How does a small protein hold on to the exposed face of a β-sheet? Such a surface offers little to burrow into, so a binder has to cover hydrophobic side chains while accommodating the charges and backbone groups around them. That is the problem posed by this site on a bacterial clan AA aspartic protease.

Target sequence: MFLKGHITEDLEPILNDLFILGKSGSKLPLHAILDTGFNGELALPMKLKSSSQLSPLGVKSFELANGQIVQQEIFLATLLIDKKRFPVEATLTHSTTALIGMELIRNRVSIFNLKTNKISVR

Starting design, a helical minibinder of 67 residues: GLRFTNPPGLAQEIYQYYAGVKARTGLSDRDRADLKAAVLDAFRQVPESDTNQREILRFLLSRLERR

Folding the sequences together gives this model.
Amino acid sequence: MFLKGHITEDLEPILNDLFILGKSGSKLPLHAILDTGFNGELALPMKLKSSSQLSPLGVKSFELANGQIVQQEIFLATLLIDKKRFPVEATLTHSTTALIGMELIRNRVSIFNLKTNKISVR
Amino acid sequence: GLRFTNPPGLAQEIYQYYAGVKARTGLSDRDRADLKAAVLDAFRQVPESDTNQREILRFLLSRLERR
């Protein structure tokens, strides 16, 4: 079992017991949604940037509908899942909710069970 | 056009090339082999004391070895 979670009354798929590695080796809890509409690995809430152990990795540019080019910073971060360390690419989000994306669960089976309100990724 | 906000190191340069190829065409077996060779060569050039660069290189190697 790689990830476990539950589905809230508002139909949000929340992952259980997910942490990011903080500075000086601390564990920072993540309130995270498994989001099939997000193609990256991790979208990290901005409020956790200063406390998290992050290494600058690069930038990614994308074009807005009005033609403007914007840059998105990419960091190397470490997720803690079941006492194991998983290095991941992270972008930043202004939301207080972290996103776990499709790239992290690539080559795995994900089950969203709305009868039992359970999520699993194997 | 990409613009870096931090000075790039060797590991970040390899990452940026990897990310670009992956996004545009995906990684062929040839791309993976070439990038692995570049990462292993970079381990020889980056000082052992530069833990940030070496951490990025390990990350790249792990991604190049996965399917």
């Amino acid at each position: 079992m790689f990830l476990k979670g539950h589905i809230t009354e508002d139909l949000e798929p929340i992952l259980n017991d997910l942490f990011i590695l903080g500075k000086s080796g601390s564990k920072l809890p993540l309130h995270a949604i498994l989001d099939t509409g997000f193609n990256g690995e991790l979208a990290l809430p901005m409020k956790l940037k200063s406390s998290s152990q992050l290494s600058p990795l690069g930038v990614k540019s994308f074009e807005l509908a009005n033609g403007q080019i914007v840059q998105q910073e990419i960091f190397l971060a470490t997720l803690l899942i079941d006492k194991k360390r998983f290095p991941v690419e992270a972008t930043l989000t202004h939301s207080t909710t972290a996103l776990i994306g499709m790239e992290l669960i690539r080559n795995r089976v994900s089950i969203f069970n709305l009868k039992t309100n359970k999520i699993s990724v194997r | 056009g990409l613009r870096f906000t931090n000075p790039p190191g060797l590991a970040q340069e390899i990452y940026q090339y990897y990310a670009g190829v992956k996004a545009r065409t995906g990684l062929s077996d040839r791309d993976r082999a070439d990038l692995k060779a570049a990462v292993l060569d970079a381990f020889r050039q980056v000082p052992e004391s530069d833990t940030n660069q070496r951490e990025i290189l390990r990350f790249l190697l792990s991604r190049l070895e996965r399917r």

The target's strands present L57, I74, L76 and P87, with the target's acidic E41 and E89 nearby. The binder meets them with helix 1, carrying Q12, Y15, Q16 and K22, and helix 3, carrying E55, I56, F59 and R63. Below, target residues are labelled as such, and all others belong to the binder. Every structure and binding effect here comes from computation rather than measurement.

## Round 1: Y15K and I56W

Y15K and I56W together make predicted affinity much lower than that of the starting design. Y15, on helix 1, lies against target L57, I74 and E89 and hydrogen-bonds to that glutamate, while I56, on helix 3, also meets target L57. The mutant cannot be placed reliably. Losing the ring or crowding the interface with tryptophan could each be responsible.

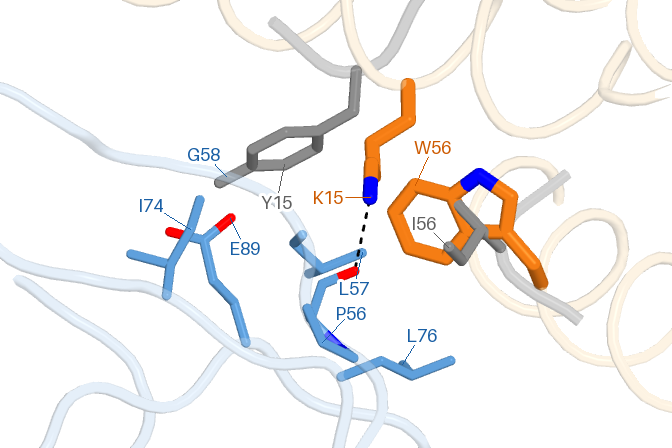
Y15K and I56W near target L57, I74, L76 and E89, with old side chains gray, new ones orange and target residues blue. Throughout, dashed lines are the polar contacts of just the one model drawn; some don't hold up in repeat predictions, and the text doesn't count them.

## Round 2: N6L

N6L leaves predicted affinity about the same. Neither asparagine nor leucine at this loop position makes a lasting contact, so the added hydrophobic surface presumably has nothing to cover. Elsewhere, Q16 gains packing against target V59 and Y15 loses its packing against target E89. The starting design remains the running best.

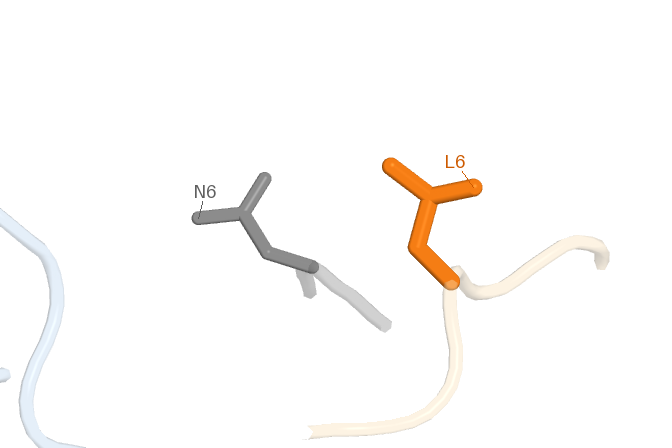
N6L, with the old binder laid onto the new pose and no target residue close enough to draw.

## Round 3: R63G

R63G, on helix 3, is predicted to impair binding severely. The arginine forms a salt bridge with target E41 and a hydrogen bond to the backbone of target P87. Glycine has no side chain to do either and also tends to destabilize helices, which may be why the model finds no dependable binding position.

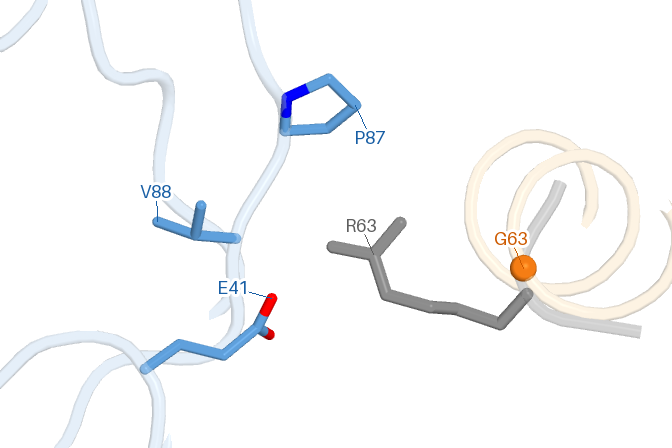
R63G beside target E41, P87 and V88.

## Round 4: Y18A

With Y18A, predicted binding is essentially unchanged, and the mutation is not kept. This helix 1 tyrosine only grazes target E89, and alanine has no persistent contact, so the ring appears dispensable. Q16 picks up contacts with target L57 and G58, while Y15 loses packing against target E89 and R63 loses its hydrogen bond to target P87.

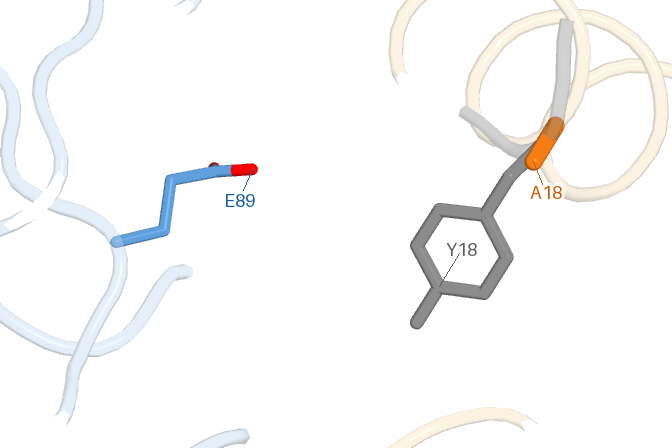
Y18A next to target E89.

## Round 5: K22N and R63W

The design carrying K22N and R63W is expected to be a far weaker binder. The mutations remove the salt bridges from K22 to target E103 and from R63 to target E41, and no reliable complex emerges. Round 3 makes the loss of arginine a plausible cause, but this pair cannot separate the effects.

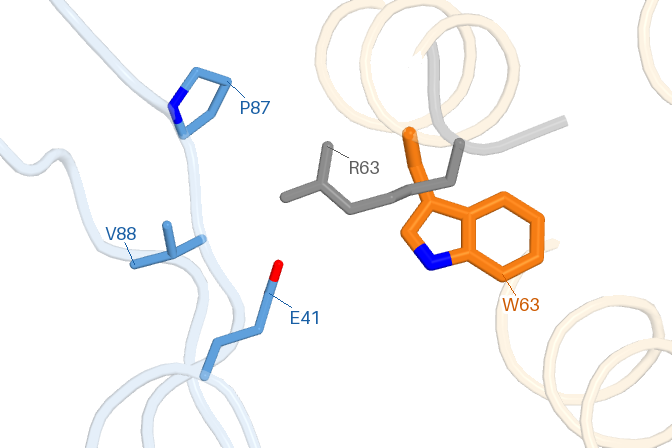
R63W with target E41, P87 and V88.

## Round 6: K22Q

K22Q, on helix 1, is predicted to improve binding and gives a new running best. The lysine's salt bridge to target E103 disappears, and glutamine just brushes target K60. Meanwhile Q16 gains packing against target V59, and F59 against target L57. Removing a positive charge near target K60 may let the helices settle better, and an exposed salt bridge is often worth little because water competes for both partners.

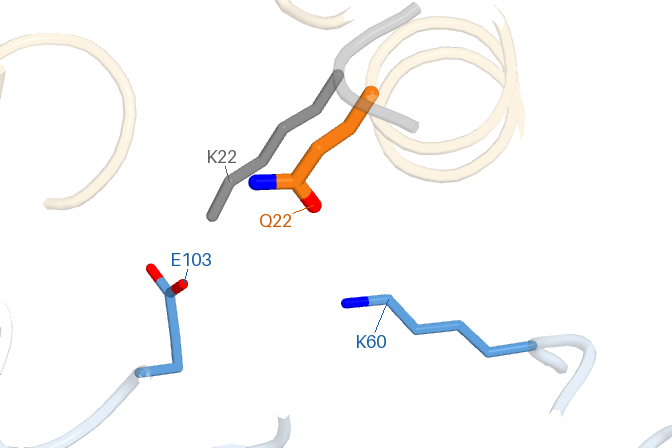
K22Q with target K60 and E103.

## Round 7: Q12S

Predicted affinity is lower with Q12S, so the glutamine stays. From helix 1, Q12 rests against target L57 and hydrogen-bonds to the backbone of target P56. Serine is probably too short for either job, and only skims the leucine. A hydrogen bond to target S55 also passes from N52 to E55.

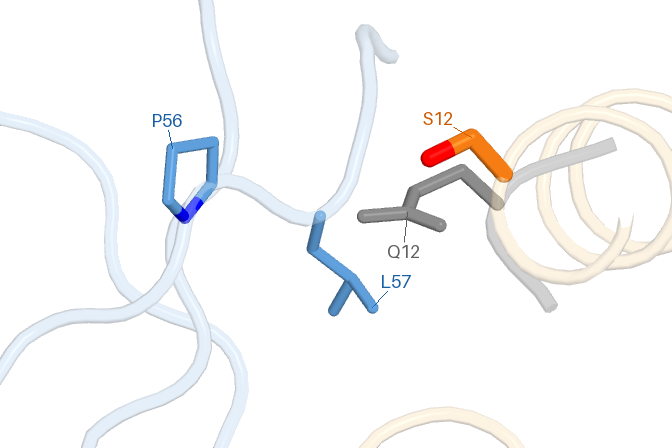
Q12S beside target P56 and L57.

## Round 8: P8A and Q22E

Combining P8A with Q22E makes no appreciable difference to predicted affinity, and neither is carried forward. Loop position 8 has no stable contact before or after. Glutamate at 22 might be expected to attract target K60, but like glutamine it hardly reaches it. The packing that Q16 and F59 gained in round 6 is lost without an evident cost, which cautions against using it to explain that result.

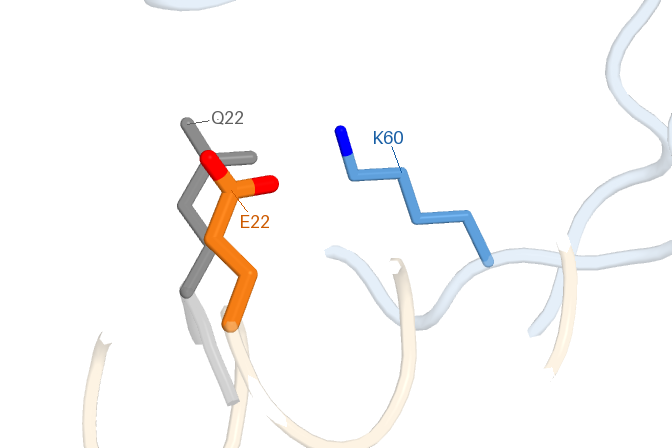
Q22E near target K60.

## Round 9: E55F and F59M

The modelled interface deteriorates sharply with E55F and F59M, both on helix 3. In the running best, E55 leans on target L76 and F59 spreads across target L57, L76, P87, V88 and E89. The mutant has no trustworthy placement. Flexible methionine may replace the flat ring poorly, or the new ring at 55 may not fit.

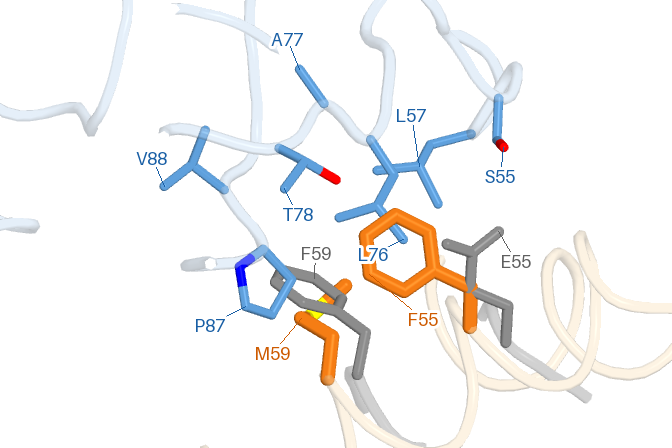
E55F and F59M among target S55, L57, L76, P87 and V88.

## Round 10: F59H

F59H alone gives much lower predicted affinity. The phenylalanine covers the largely nonpolar patch around target L76 and P87, and with histidine the model cannot settle on a complex. Histidine is aromatic too, but smaller and more polar, which suggests that this patch needs hydrophobic surface more than simply a ring.

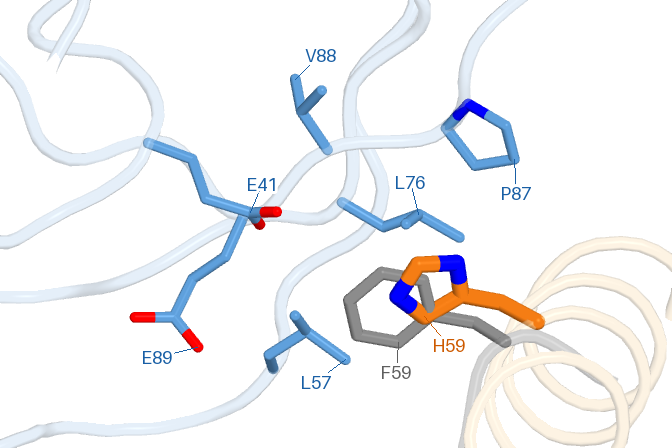
F59H among target L57, L76, P87, V88 and E89.

## Round 11: R63Y

R63Y is expected to make a much weaker binder. Tyrosine finds some packing against target E103, but the salt bridge to target E41 and the hydrogen bond to target P87 are gone, and Y15 loses packing against target E89. A neutral ring seems a poor exchange for a charged hydrogen-bond donor.

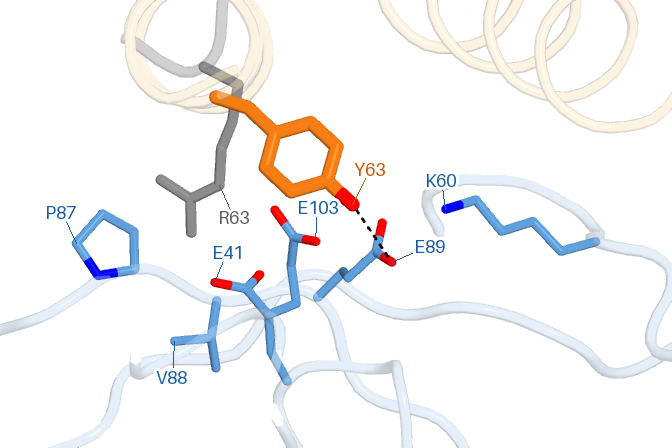
R63Y with target E41, P87, E89 and E103.

## Round 12: Y15W and E55R

With Y15W and E55R, the modelled interface improves, and both join K22Q in the running best. Tryptophan keeps the tyrosine's packing against target L57, G58 and E89, still hydrogen-bonds to that glutamate, and extends over target V59, K60 and I74. The indole offers a broader face while retaining a donor in its NH.

R55 keeps the contact with target L76 and adds a hydrogen bond to target S55. Some packing is lost, between Q16 and target V59 and between F59 and target L57 and V88. Either mutation could supply the gain, as neither is tried alone.

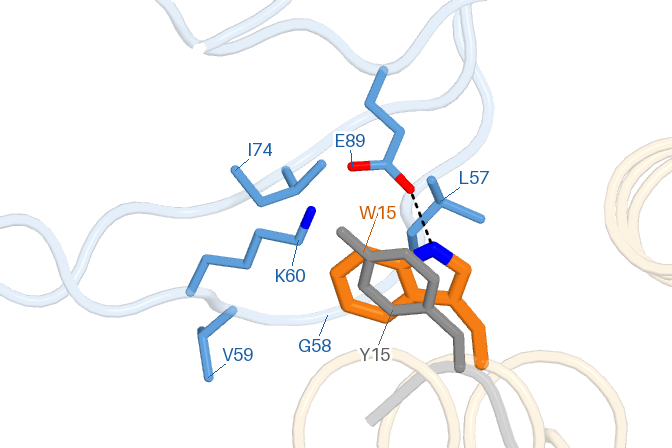
Y15W against target L57, G58, V59, K60, I74 and E89.

## Round 13: R63Q

R63Q lowers predicted affinity greatly relative to the new running best, and the binder can no longer be positioned with confidence. Glutamine can donate hydrogen bonds, but it is shorter than arginine and cannot form a salt bridge with target E41. Polarity alone is apparently insufficient here.

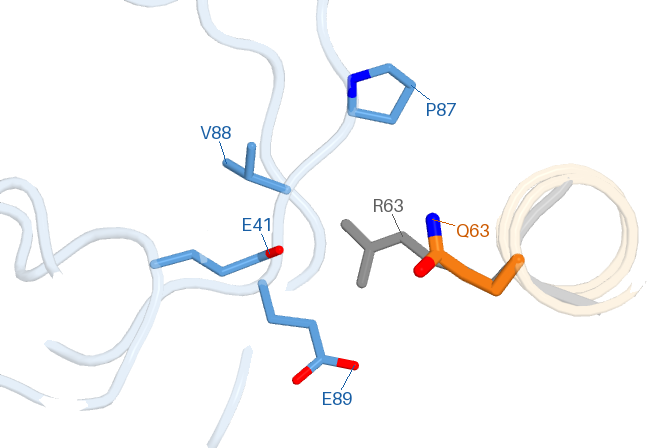
R63Q laid onto the earlier design's pose, near target E41, P87, V88 and E89.

## Round 14: P8E

Predicted affinity is higher with P8E, which is added to the running best. Neither proline nor glutamate at this loop position makes sustained contact with the target, so the contacts do not explain the result. Altered loop flexibility or longer-range electrostatics are possibilities only.

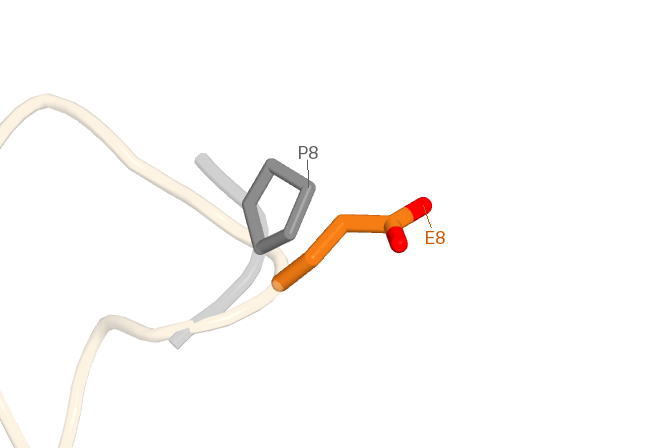
P8E, with no target residue near enough to be drawn.

## Round 15: Q12M and A19D

Q12M and A19D, both on helix 1, are predicted to impair binding heavily. Beforehand, Q12 lies against target L57 and A19 lightly touches target K60; afterwards there is no reliable arrangement to inspect. Methionine removes a polar amide, while aspartate puts a charge at the rim of the interface and favors helices less than alanine does. Either could matter.

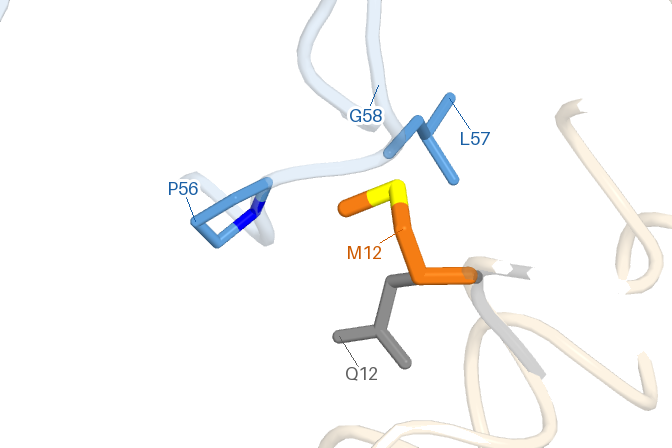
Q12M laid onto the earlier design's pose, beside target P56, L57 and G58.

## Round 16: R63H

Under R63H, the modelled interface deteriorates badly. The binder adopts a different pose, in which histidine makes only glancing contact with target L57 and E89, and the arginine's links to target E41 and P87 are lost. Short and mostly uncharged at neutral pH, histidine probably lacks both the reach and the charge required.

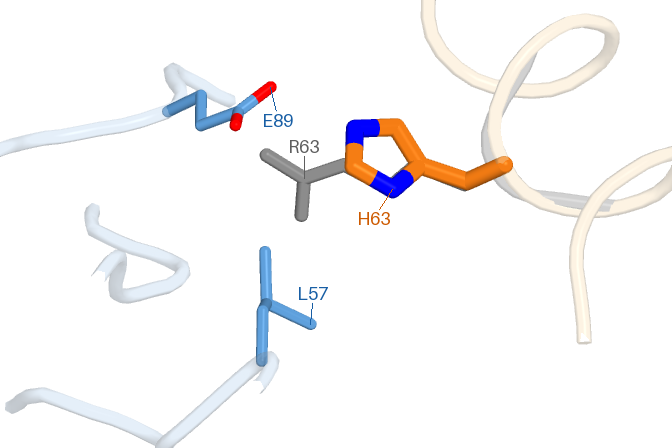
R63H near target L57 and E89, with the old binder laid onto the new pose.

## Round 17: F59V

The F59V mutant is expected to be a weaker binder and is set aside. Valine still meets target L76 and P87 but no longer reaches target V88 or E89. Contacts on helix 1 shift too: W15 trades target G58, V59 and K60 for target L76, and Q16 gains contacts with target L57 and I74. A small hydrophobic side chain seems to do part of phenylalanine's job, consistent with a milder penalty than histidine's.

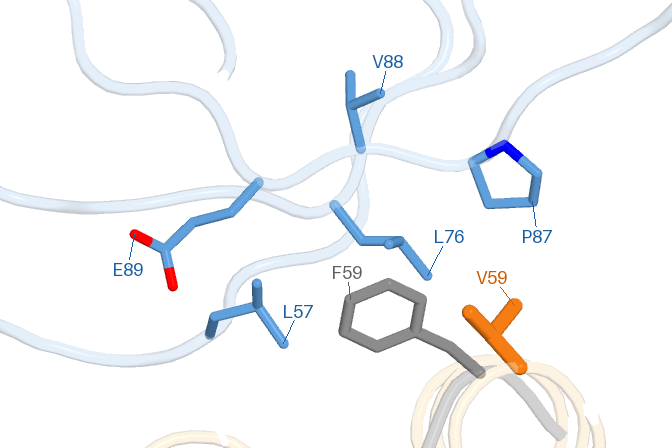
F59V with target L57, L76, P87, V88 and E89.

## Round 18: F59R

F59R leaves predicted affinity far lower, and the running best stands. No convincing complex is modelled once the ring over target L76, P87, V88 and E89 is replaced. Although arginine could in principle pair with that glutamate, burying its charge against the nonpolar neighbors is likely too costly.

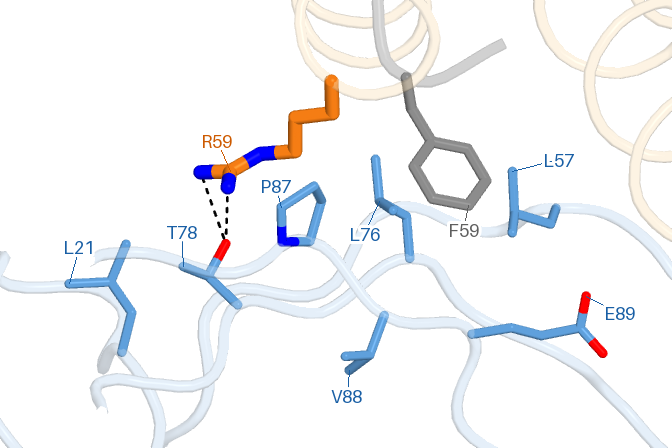
F59R among target L57, L76, P87, V88 and E89.

## The resulting design

The best design overall carries P8E, Y15W, K22Q and E55R. Its interface is modelled with confidence, and its predicted affinity is much higher than that of the starting design.

Final sequence: GLRFTNPEGLAQEIWQYYAGVQARTGLSDRDRADLKAAVLDAFRQVPESDTNQRRILRFLLSRLERR

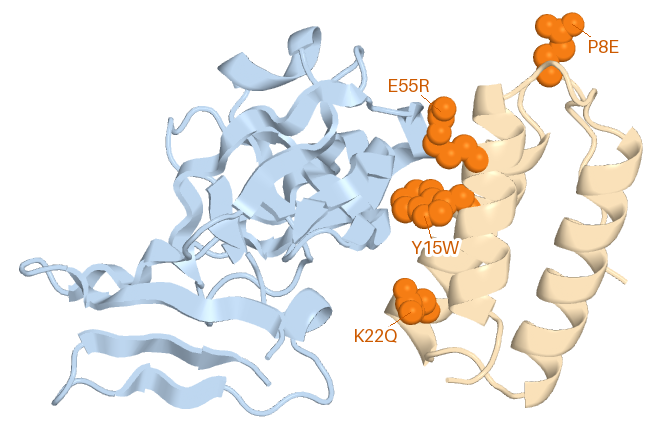
The whole final complex, with the target pale blue, the binder pale orange and side chains that differ from the start as orange spheres.

## What this target wants

The predictions favor broad aromatic side chains over the target's strands. Phenylalanine at 59 covers the patch around target L76 and P87, where smaller, polar or charged replacements all fare worse. Tryptophan at 15 spans target L57 to K60 and donates a hydrogen bond to target E89, although its benefit is seen only together with arginine at 55, which reaches target S55 and L76.

Beside this core, the predictions strongly favor arginine at 63, paired with target E41; glycine, tyrosine, glutamine and histidine each carry a large penalty. They also prefer glutamine to serine at 12, alongside target L57, and glutamine to lysine at 22, near target K60. Glutamate at 8 is favored for reasons the contacts do not reveal, while the changes tried at 6 and 18 matter little.

The clearest things to avoid, by these predictions, are removing the positive charge at 63 and making 59 polar. The pairs Y15K with I56W, E55F with F59M, and Q12M with A19D are also strongly disfavored, though the blame within each remains unresolved.